# Nanobody design review: a bacterial nuclear transport factor 2 family protein

A glutamate stands out on the helical surface of this target, a bacterial nuclear transport factor 2 family protein, offering hydrogen bonds through both its side chain and its backbone. The binder is a 125-residue nanobody. All structures and outcomes here are predictions, with no binding measurements behind them.

Target sequence: MADHDATQLIDAYCAAWSEPDPGRRREILGGVWADGGTYTDPNVHAVGLDDLLAHIGSVVARRPGARVVRTSRVDVHHGLARFAWQVVQADGTALPEGLDLAEFTGDGRIRRIVGFFGPLAKA

Starting nanobody: QVQLVESGGGLVQPGGSLRLSCAASGFIFRIFDMNWVRQPPGKGLEWVSDITPTLGTTTYADSVEGRFTIIRDNDKKMVYLQMTSLKTEDTAVYYCARGKLNVEGGSGRGNYDYEGQGTQVTVSS

Structure prediction before any mutation:
């Protein structure tokens, strides 16, 4: 997978989190999500497109007008990527940065997202 | 290196038909809305039509509704505009345009980030 392709997949993924319309969100995420792909963060584990869309829908409903913005380059190696992101609220306030790991299929879809919230704690 | 290459324009009489083609490369075609926009002589850009990436839902400007049909082929990375019942006011340079991913409040109805070089359509008696 080329680095440009990974960035486009991740940007579409972030756009889905930023999309208030459920039908449009399905249009966006369905184009990038692998069959049976998983999303995991400290609060939830979602399996498959419909499960993830339900989770995103609940989060978007609690934060009307918020957007998810990628805040780093997408670093890629061996079909794995890492990137940082922030939620930007409707009033422009940015929440603490998160970090995600993404895994891609050979045909250019997201098979797995693992996310962590906030900065790394010092030892 | 996004490339959008339009073709199929030409001179046609009122009431005639044309089919425009757009070949896309350099990006993941299946994830973007695709649009047609046009620039009539001496005027600014006018949005014509949009087609969504996955479901293929189409929308049209009022001026072309019922006469134009936007079509996409994700396997071939092609967009088409089938134009019928052409009018002199349809004379314009037509551009294929890629919709933006991060657009508040919806899809690429005039919200696009790249366009091709255009193809001239002239409707004249």
């Amino acid at each position: 997978m080329a680095d440009h392709d990974a960035t486009q997949l991740i940007d579409a993924y972030c756009a889905a989190w930023s999309e208030p319309d459920p039908g449009r969100r399905r249009e966006i995420l369905g184009g990038v999500w692998a069959d049976g792909g998983t999303y995991t963060d400290p609060n939830v584990h979602a399996v498959g497109l419909d499960d993830l869309l339900a989770h995103i829908g609940s989060v978007v409903a609690r934060r009307p007008g918020a957007r998810v913005v990628r805040t780093s380059r997408v670093d890629v190696h061996h079909g794995l990527a890492r990137f940082a992101w922030q939620v930007v609220q409707a009033d422009g306030t940015a929440l603490p940065e998160g970090l995600d790991l993404a895994e891609f299929t050979g045909d250019g879809r997201i098979r797995r997202i693992v996310g962590f919230f906030g900065p790394l704690a010092k030892a | 290196q996004v490339q959008l290459v339009e073709s199929g324009g030409g001179l046609v009489q009122p009431g005639g038909s044309l089919r425009l083609s757009c070949a896309a490369s350099g990006f993941i075609f299946r994830i973007f809305d695709m649009n047609w926009v046009r620039q009539p002589p001496g005027k600014g850009l006018e949005w014509v039509s949009d087609i969504t990436p996955t479901l293929g839902t189409t929308t049209y400007a009022d001026s072309v509704e019922g006469r134009f049909t936007i079509i996409r082929d994700n396997d071939k990375k092609m967009v088409y505009l089938q134009m019928t019942s052409l009018k002199t006011e349809d004379t314009a340079v037509y551009y294929c345009a890629r919709g933006k991913l991060n657009v508040e409040g919806g899809s690429g109805r005039g919200n696009y980030d790249y366009e091709g070089q255009g193809t001239q359509v002239t409707v004249s008696s």

Numbering is sequential along each chain and follows no antibody scheme. The glutamate is target E27, hydrogen bonded by binder T52, T54 and L55. Binder I28, I31 and F32 gather around target Q8, and binder R30 reaches the target backbone. Binder D33 and E104 form salt bridges with target R24 and R67, respectively.

## 1. T54E and N102Y

The T54E and N102Y pair is predicted to be neutral for binding. Binder E54 keeps its own backbone hydrogen bond to target E27 but loses the threonine's bond to the E27 backbone. Binder Y102 trades glancing contact with target D11 and A15 for packing against S18 and R67, and binder P53 settles against target E27. Gains and losses may cancel, and neither edit is kept.

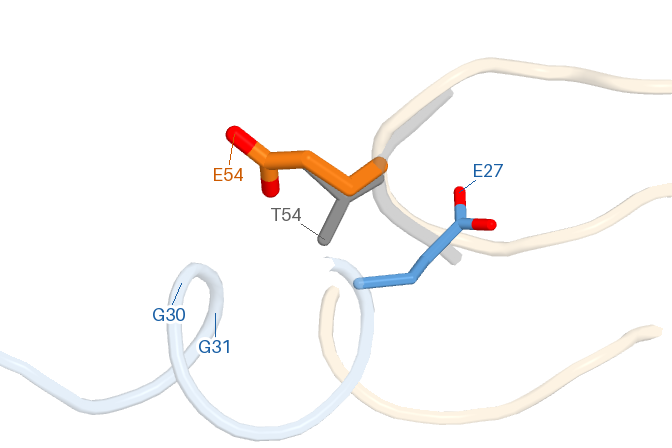
T54E beside target E27, G30 and G31, with the old side chain gray, the new one orange and target residues blue. Each close-up shows one of several predicted models, with close polar atoms joined by dashes; a bond that most other predictions lack is treated as absent in the text.

## 2. L55H

Predicted binding after L55H is about unchanged. The histidine retains leucine's contacts with target E27, adds another hydrogen bond to it and reaches target R26. These extra contacts bring no clear benefit, so leucine stays.

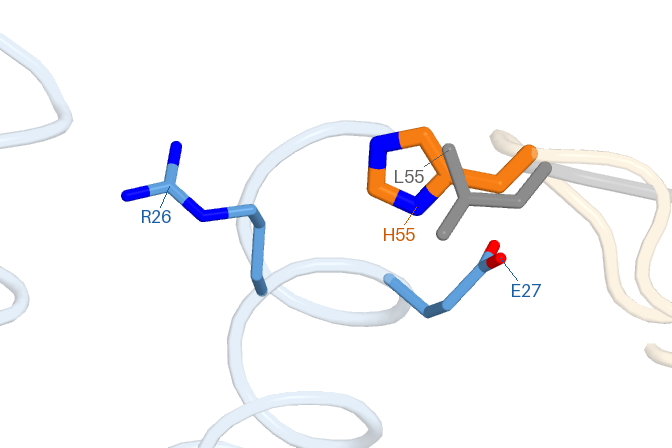
L55H beside target R26 and E27.

## 3. L55F

Carrying L55F, the modelled complex appears more stable than with the best design so far. Phenylalanine lies against target R26 and E27 and preserves the backbone hydrogen bond to E27. Histidine reaches the same residues, so the advantage may come from a larger, less polar ring covering the carbon stems of these charged side chains. L55F is carried forward.

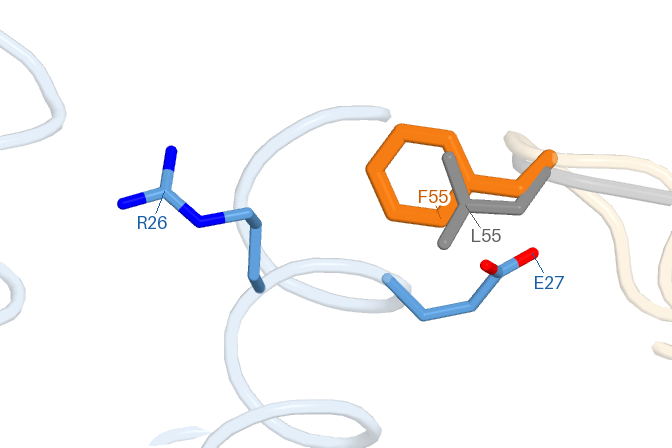
L55F beside target R26 and E27.

## 4. F27M and N102S

The F27M and N102S variant's predicted grip is no tighter or looser than before. Binder position 27 only grazes target Q8 with either side chain, and S102 gives up faint contact with target D11 and A15. Little seems to be at stake, and neither edit is kept.

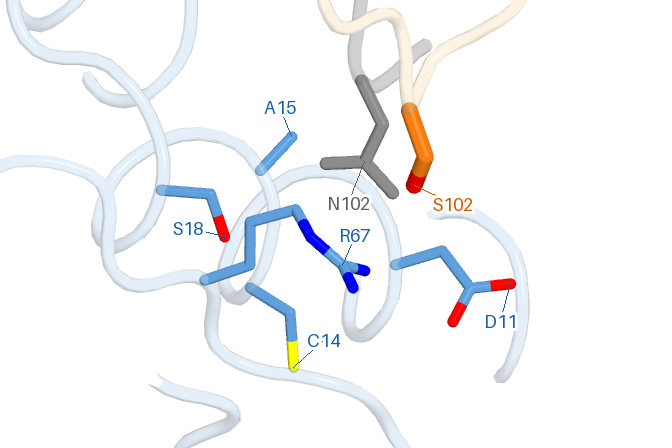
N102S with target D11, C14, A15, S18 and R67.

## 5. R30N and N102D

Put simply, R30N and N102D are predicted to make this binder stick far less tightly. The variant cannot be placed reliably, so its contacts are unknown. Binder R30 ordinarily hydrogen bonds to the backbones of target G31 and G108 and rests against R109 despite their shared charge. Asparagine is probably too short to do this, though N102D may contribute. Both are dropped.

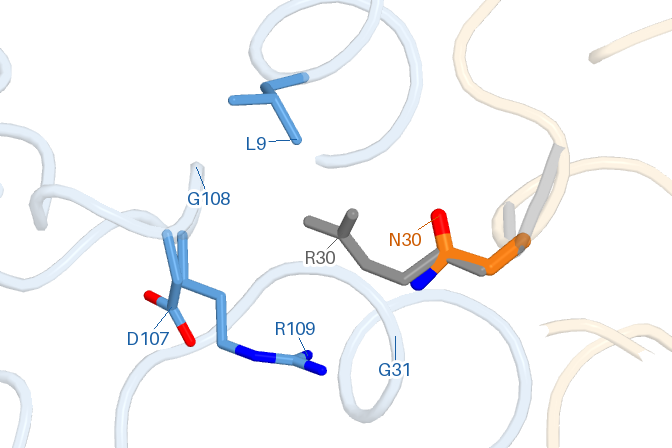
R30N laid onto the earlier pose, with target L9, G31, D107, G108 and R109.

## 6. I28H, R30D and T54N

The combination of I28H, R30D and T54N greatly hurts predicted binding. No dependable arrangement emerges. The edits put at risk binder I28's packing against target D5, Q8 and L9, binder R30's bonds to the target backbone, and binder T54's hold on target E27. Their effects cannot be separated, and none is kept.

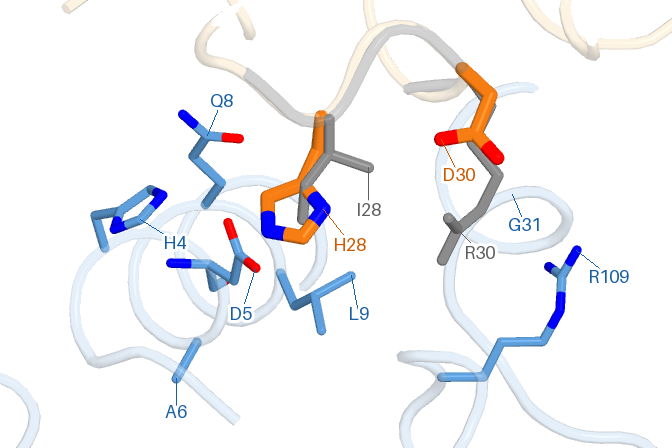
R30D and I28H laid onto the earlier pose, with target H4, D5, A6, Q8, L9, G31 and R109.

## 7. R30E

Predicted binding after R30E is sharply reduced. This edit alone leaves the binder's placement uncertain. An acid might look attractive beside target R109, but glutamate's side chain cannot donate hydrogen bonds to the backbone carbonyls of target G31 and G108. Those bonds apparently matter more than relieving the repulsion between arginines. Binder R30 stays.

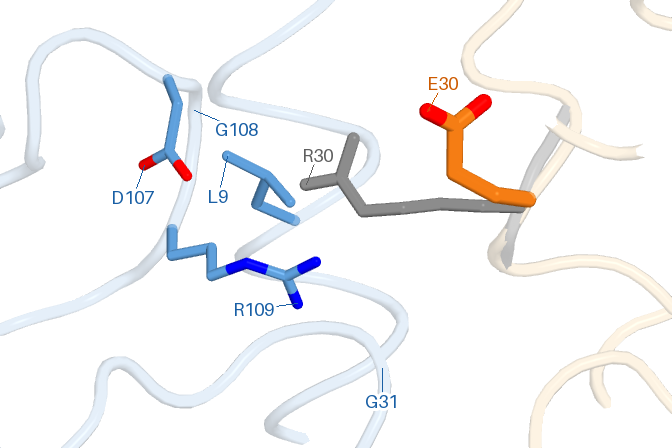
R30E laid onto the earlier pose, with target L9, G31, D107, G108 and R109.

## 8. I31V, F55N and E104W

Carrying I31V, F55N and E104W, the modelled complex appears far less stable than with the best design so far. Its geometry is too uncertain to read. Valine shortens a side chain touching target Q8 and V32, asparagine removes the ring against target R26 and E27, and tryptophan cannot form the salt bridge to target R67. Any of these could matter, and all are discarded.

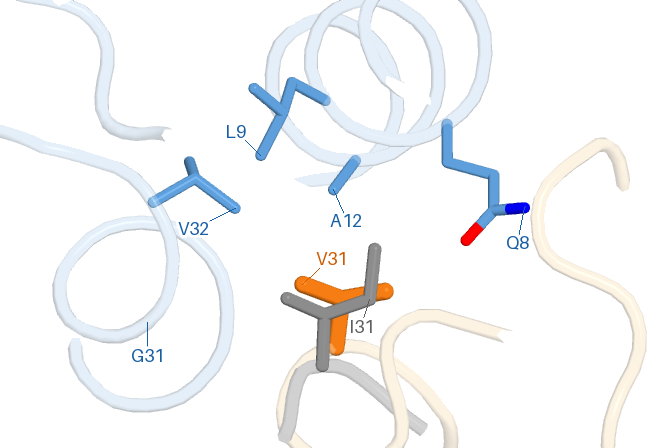
I31V with target Q8, L9, A12, G31 and V32.

## 9. G106E

The G106E variant's computed grip is about the same as before. Neither residue makes lasting contact with the target, which probably explains why the added charge is tolerated. Glycine stays.

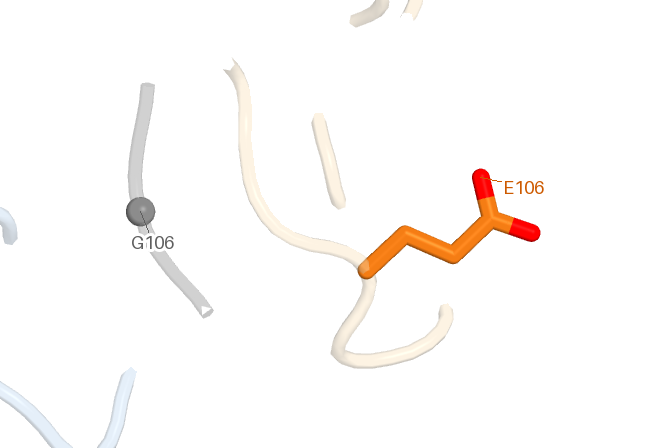
G106E with the old binder laid onto the new pose and no target residue close enough to draw.

## 10. F32Y and N102G

F32Y and N102G are expected to make this binder stick more tightly. Binder Y32 still leans on target Q8 and adds a hydrogen bond, a natural pairing for a hydroxyl and an amide. Binder G102 merely brushes target A15. The new bond is a plausible cause, but glycine may also relax its loop. Both edits are carried forward.

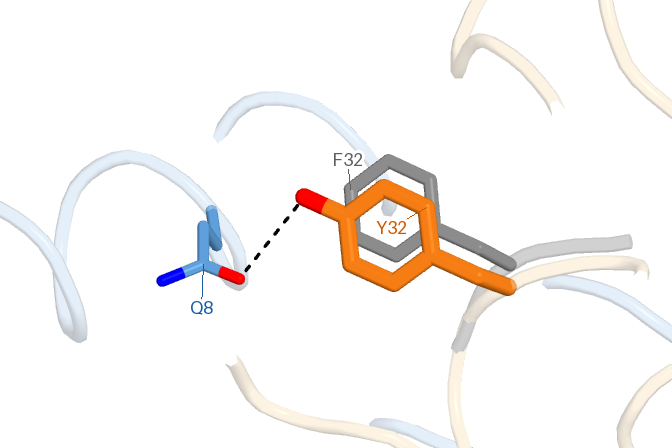
F32Y beside target Q8.

## 11. R30A and P53Y

The R30A and P53Y pair severely hurts predicted binding. There is no trustworthy model of the contacts. Alanine cannot supply arginine's bonds to target G31 and G108, while tyrosine may crowd the spot where binder P53 now meets target E27. The result fits the earlier losses at binder R30 without isolating it. Neither edit is kept.

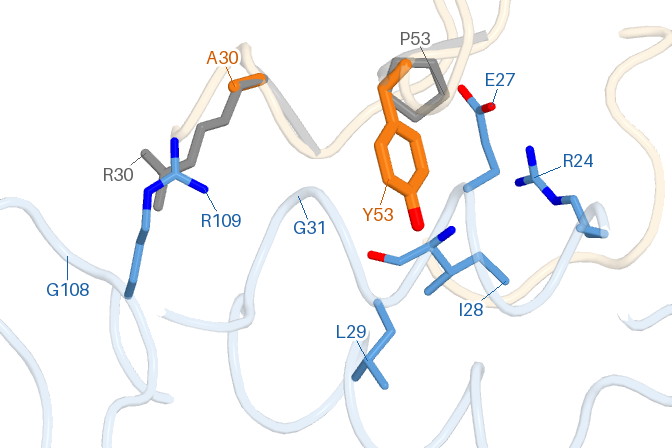
R30A and P53Y laid onto the earlier pose, with target R24, E27, I28, L29, G31, G108 and R109.

## 12. R30D, Y32L and F55A

Computed binding after R30D, Y32L and F55A is greatly reduced. The binder finds no convincing position. It lacks the arginine that bridges target G31 and G108, the hydroxyl that bonds to target Q8, and the ring over target R26 and E27. The losses may compound, and all three edits are dropped.

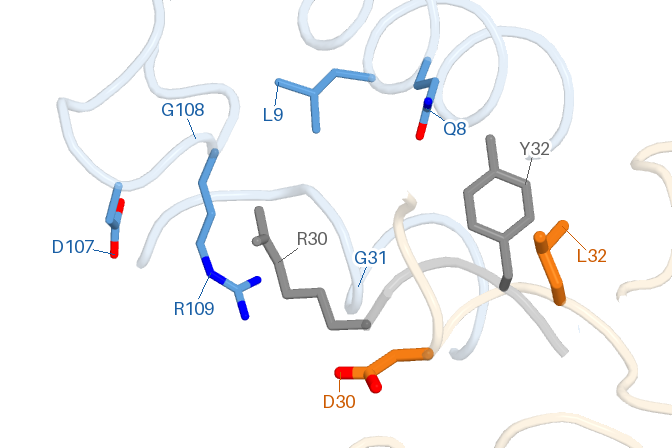
R30D and Y32L with target Q8, L9, G31, D107, G108 and R109.

## 13. D33E and L101F

Carrying D33E and L101F, the modelled complex appears about as stable as with the best design so far. Binder F101 sits against target D11, A12 and A15, where leucine makes only light contact, and binder I31 and T54 gain packing with target G31 and G30, respectively. However, binder E33 loses the salt bridge to target R24, and binder P53 leaves target E27. The changes may offset each other, and neither edit is kept.

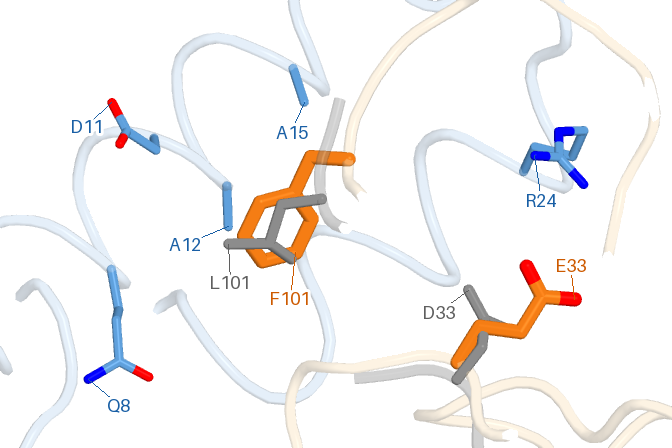
L101F and D33E with target Q8, D11, A12, A15 and R24.

## 14. T52R, P53F and T54N

The T52R, P53F and T54N variant's predicted grip is far looser than before. Its placement is unresolved. All three original residues contact target E27, with both threonines supplying hydrogen bonds. Larger side chains probably disrupt this close fit, although no single edit can be blamed. The loop stays as it is.

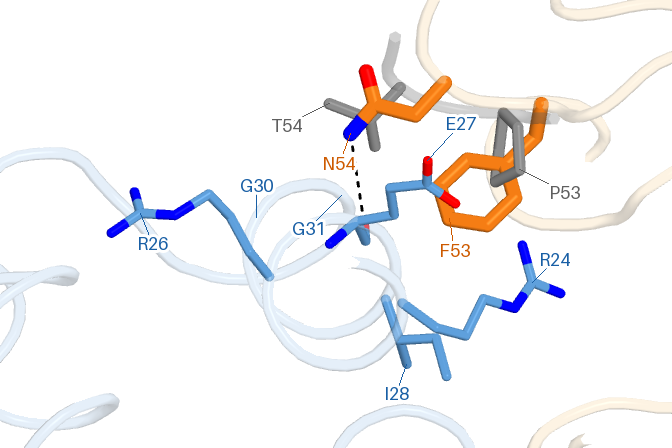
T54N and P53F with target R24, R26, E27, I28, G30 and G31.

## 15. Y32F, D33V and P53G

Put simply, Y32F, D33V and P53G are predicted to make this binder stick less tightly. Binder F32 still touches target Q8 but loses the hydrogen bond, and V33 gives up the salt bridge to target R24. Binder G53 exchanges packing against target E27 for a backbone hydrogen bond, perhaps at the cost of a floppier loop. The result is consistent with a useful tyrosine hydroxyl but does not prove it. None is kept.

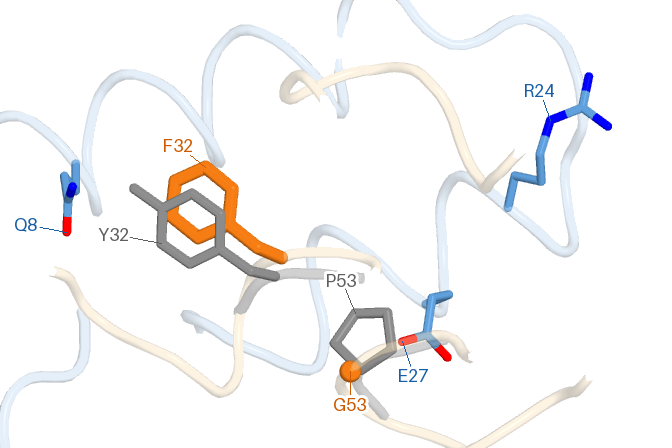
P53G and Y32F with target Q8, R24 and E27.

## 16. D33S, E104V and Y112F

The combination of D33S, E104V and Y112F helps predicted binding. Binder E104 has no persistent target contact by this stage, whereas V104 nestles against target R24, E27 and I28. Binder S33 loses the salt bridge to target R24, and position 112 remains out of steady contact. Binder I31, T54 and L101 gain packing with target G31, G30 and Q8, respectively. Broader packing plausibly outweighs the lost charge pair, though no edit is isolated. All three are carried forward.

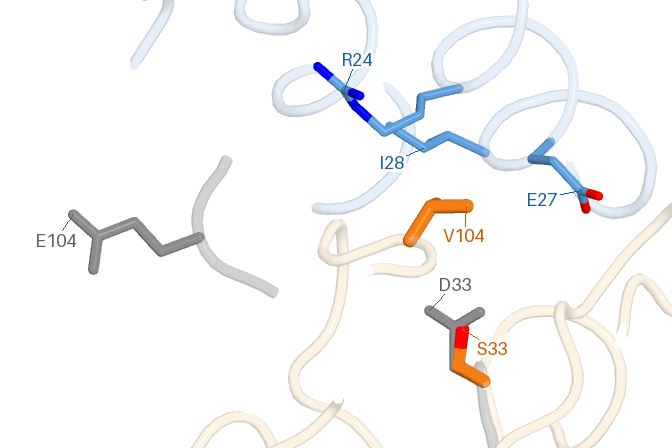
E104V and D33S with target R24, E27 and I28, the old binder laid onto the new pose.

## 17. I28V, I31T and P53A

Predicted binding after I28V, I31T and P53A is sharply reduced. No reliable complex results. Each edit trims a side chain that rests on the target: binder I28 on D5, Q8 and L9, binder I31 on Q8, G31 and V32, and binder P53 on E27. Modest losses of nonpolar surface may add up, and none of the edits is kept.

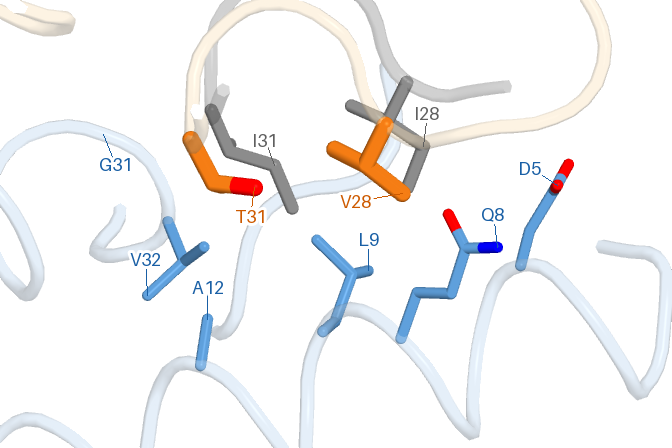
I28V and I31T with target D5, Q8, L9, A12, G31 and V32.

## The final design and what this target wants

The best design overall comes from trial 16 and carries F32Y, D33S, L55F, N102G, E104V and Y112F. It is predicted to bind far better than the starting nanobody, with a confidently modelled interface.

Final nanobody: QVQLVESGGGLVQPGGSLRLSCAASGFIFRIYSMNWVRQPPGKGLEWVSDITPTFGTTTYADSVEGRFTIIRDNDKKMVYLQMTSLKTEDTAVYYCARGKLGVVGGSGRGNFDYEGQGTQVTVSS

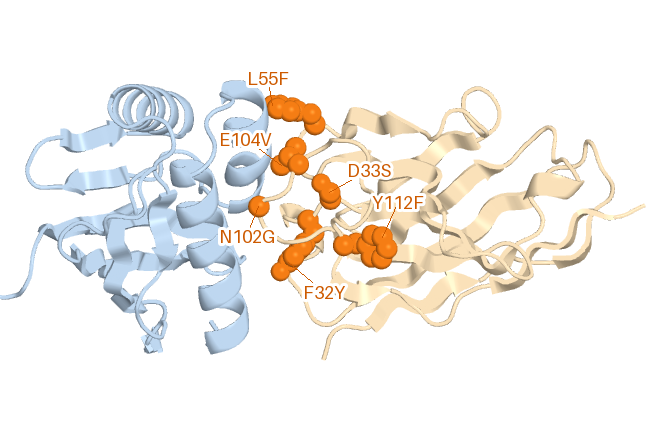
The whole final complex, with the target pale blue, the binder pale orange and side chains that differ from the start as orange spheres.

The predictions favor arginine at binder position 30, bonding to the backbones of target G31 and G108. Every variant lacking it fares far worse, including one with no other edit. Around target Q8, they favor isoleucines at binder positions 28 and 31 and a hydrogen-bonding tyrosine at 32. Around target E27, they favor the compact binder T52, P53 and T54 segment. These preferences around Q8 and E27 rest on combined edits, while the benefit of a nonpolar ring at binder position 55, against target R26 and E27, is isolated.

The favored design also places a small hydrophobic residue at binder position 104, against target R24, E27 and I28, and manages without either starting salt bridge. Binder positions 27, 101, 102 and 106 appear to allow some variation. The predictions argue against putting an acid at binder position 30 to complement target R109, crowding the loop around target E27, or trimming several packing side chains at once.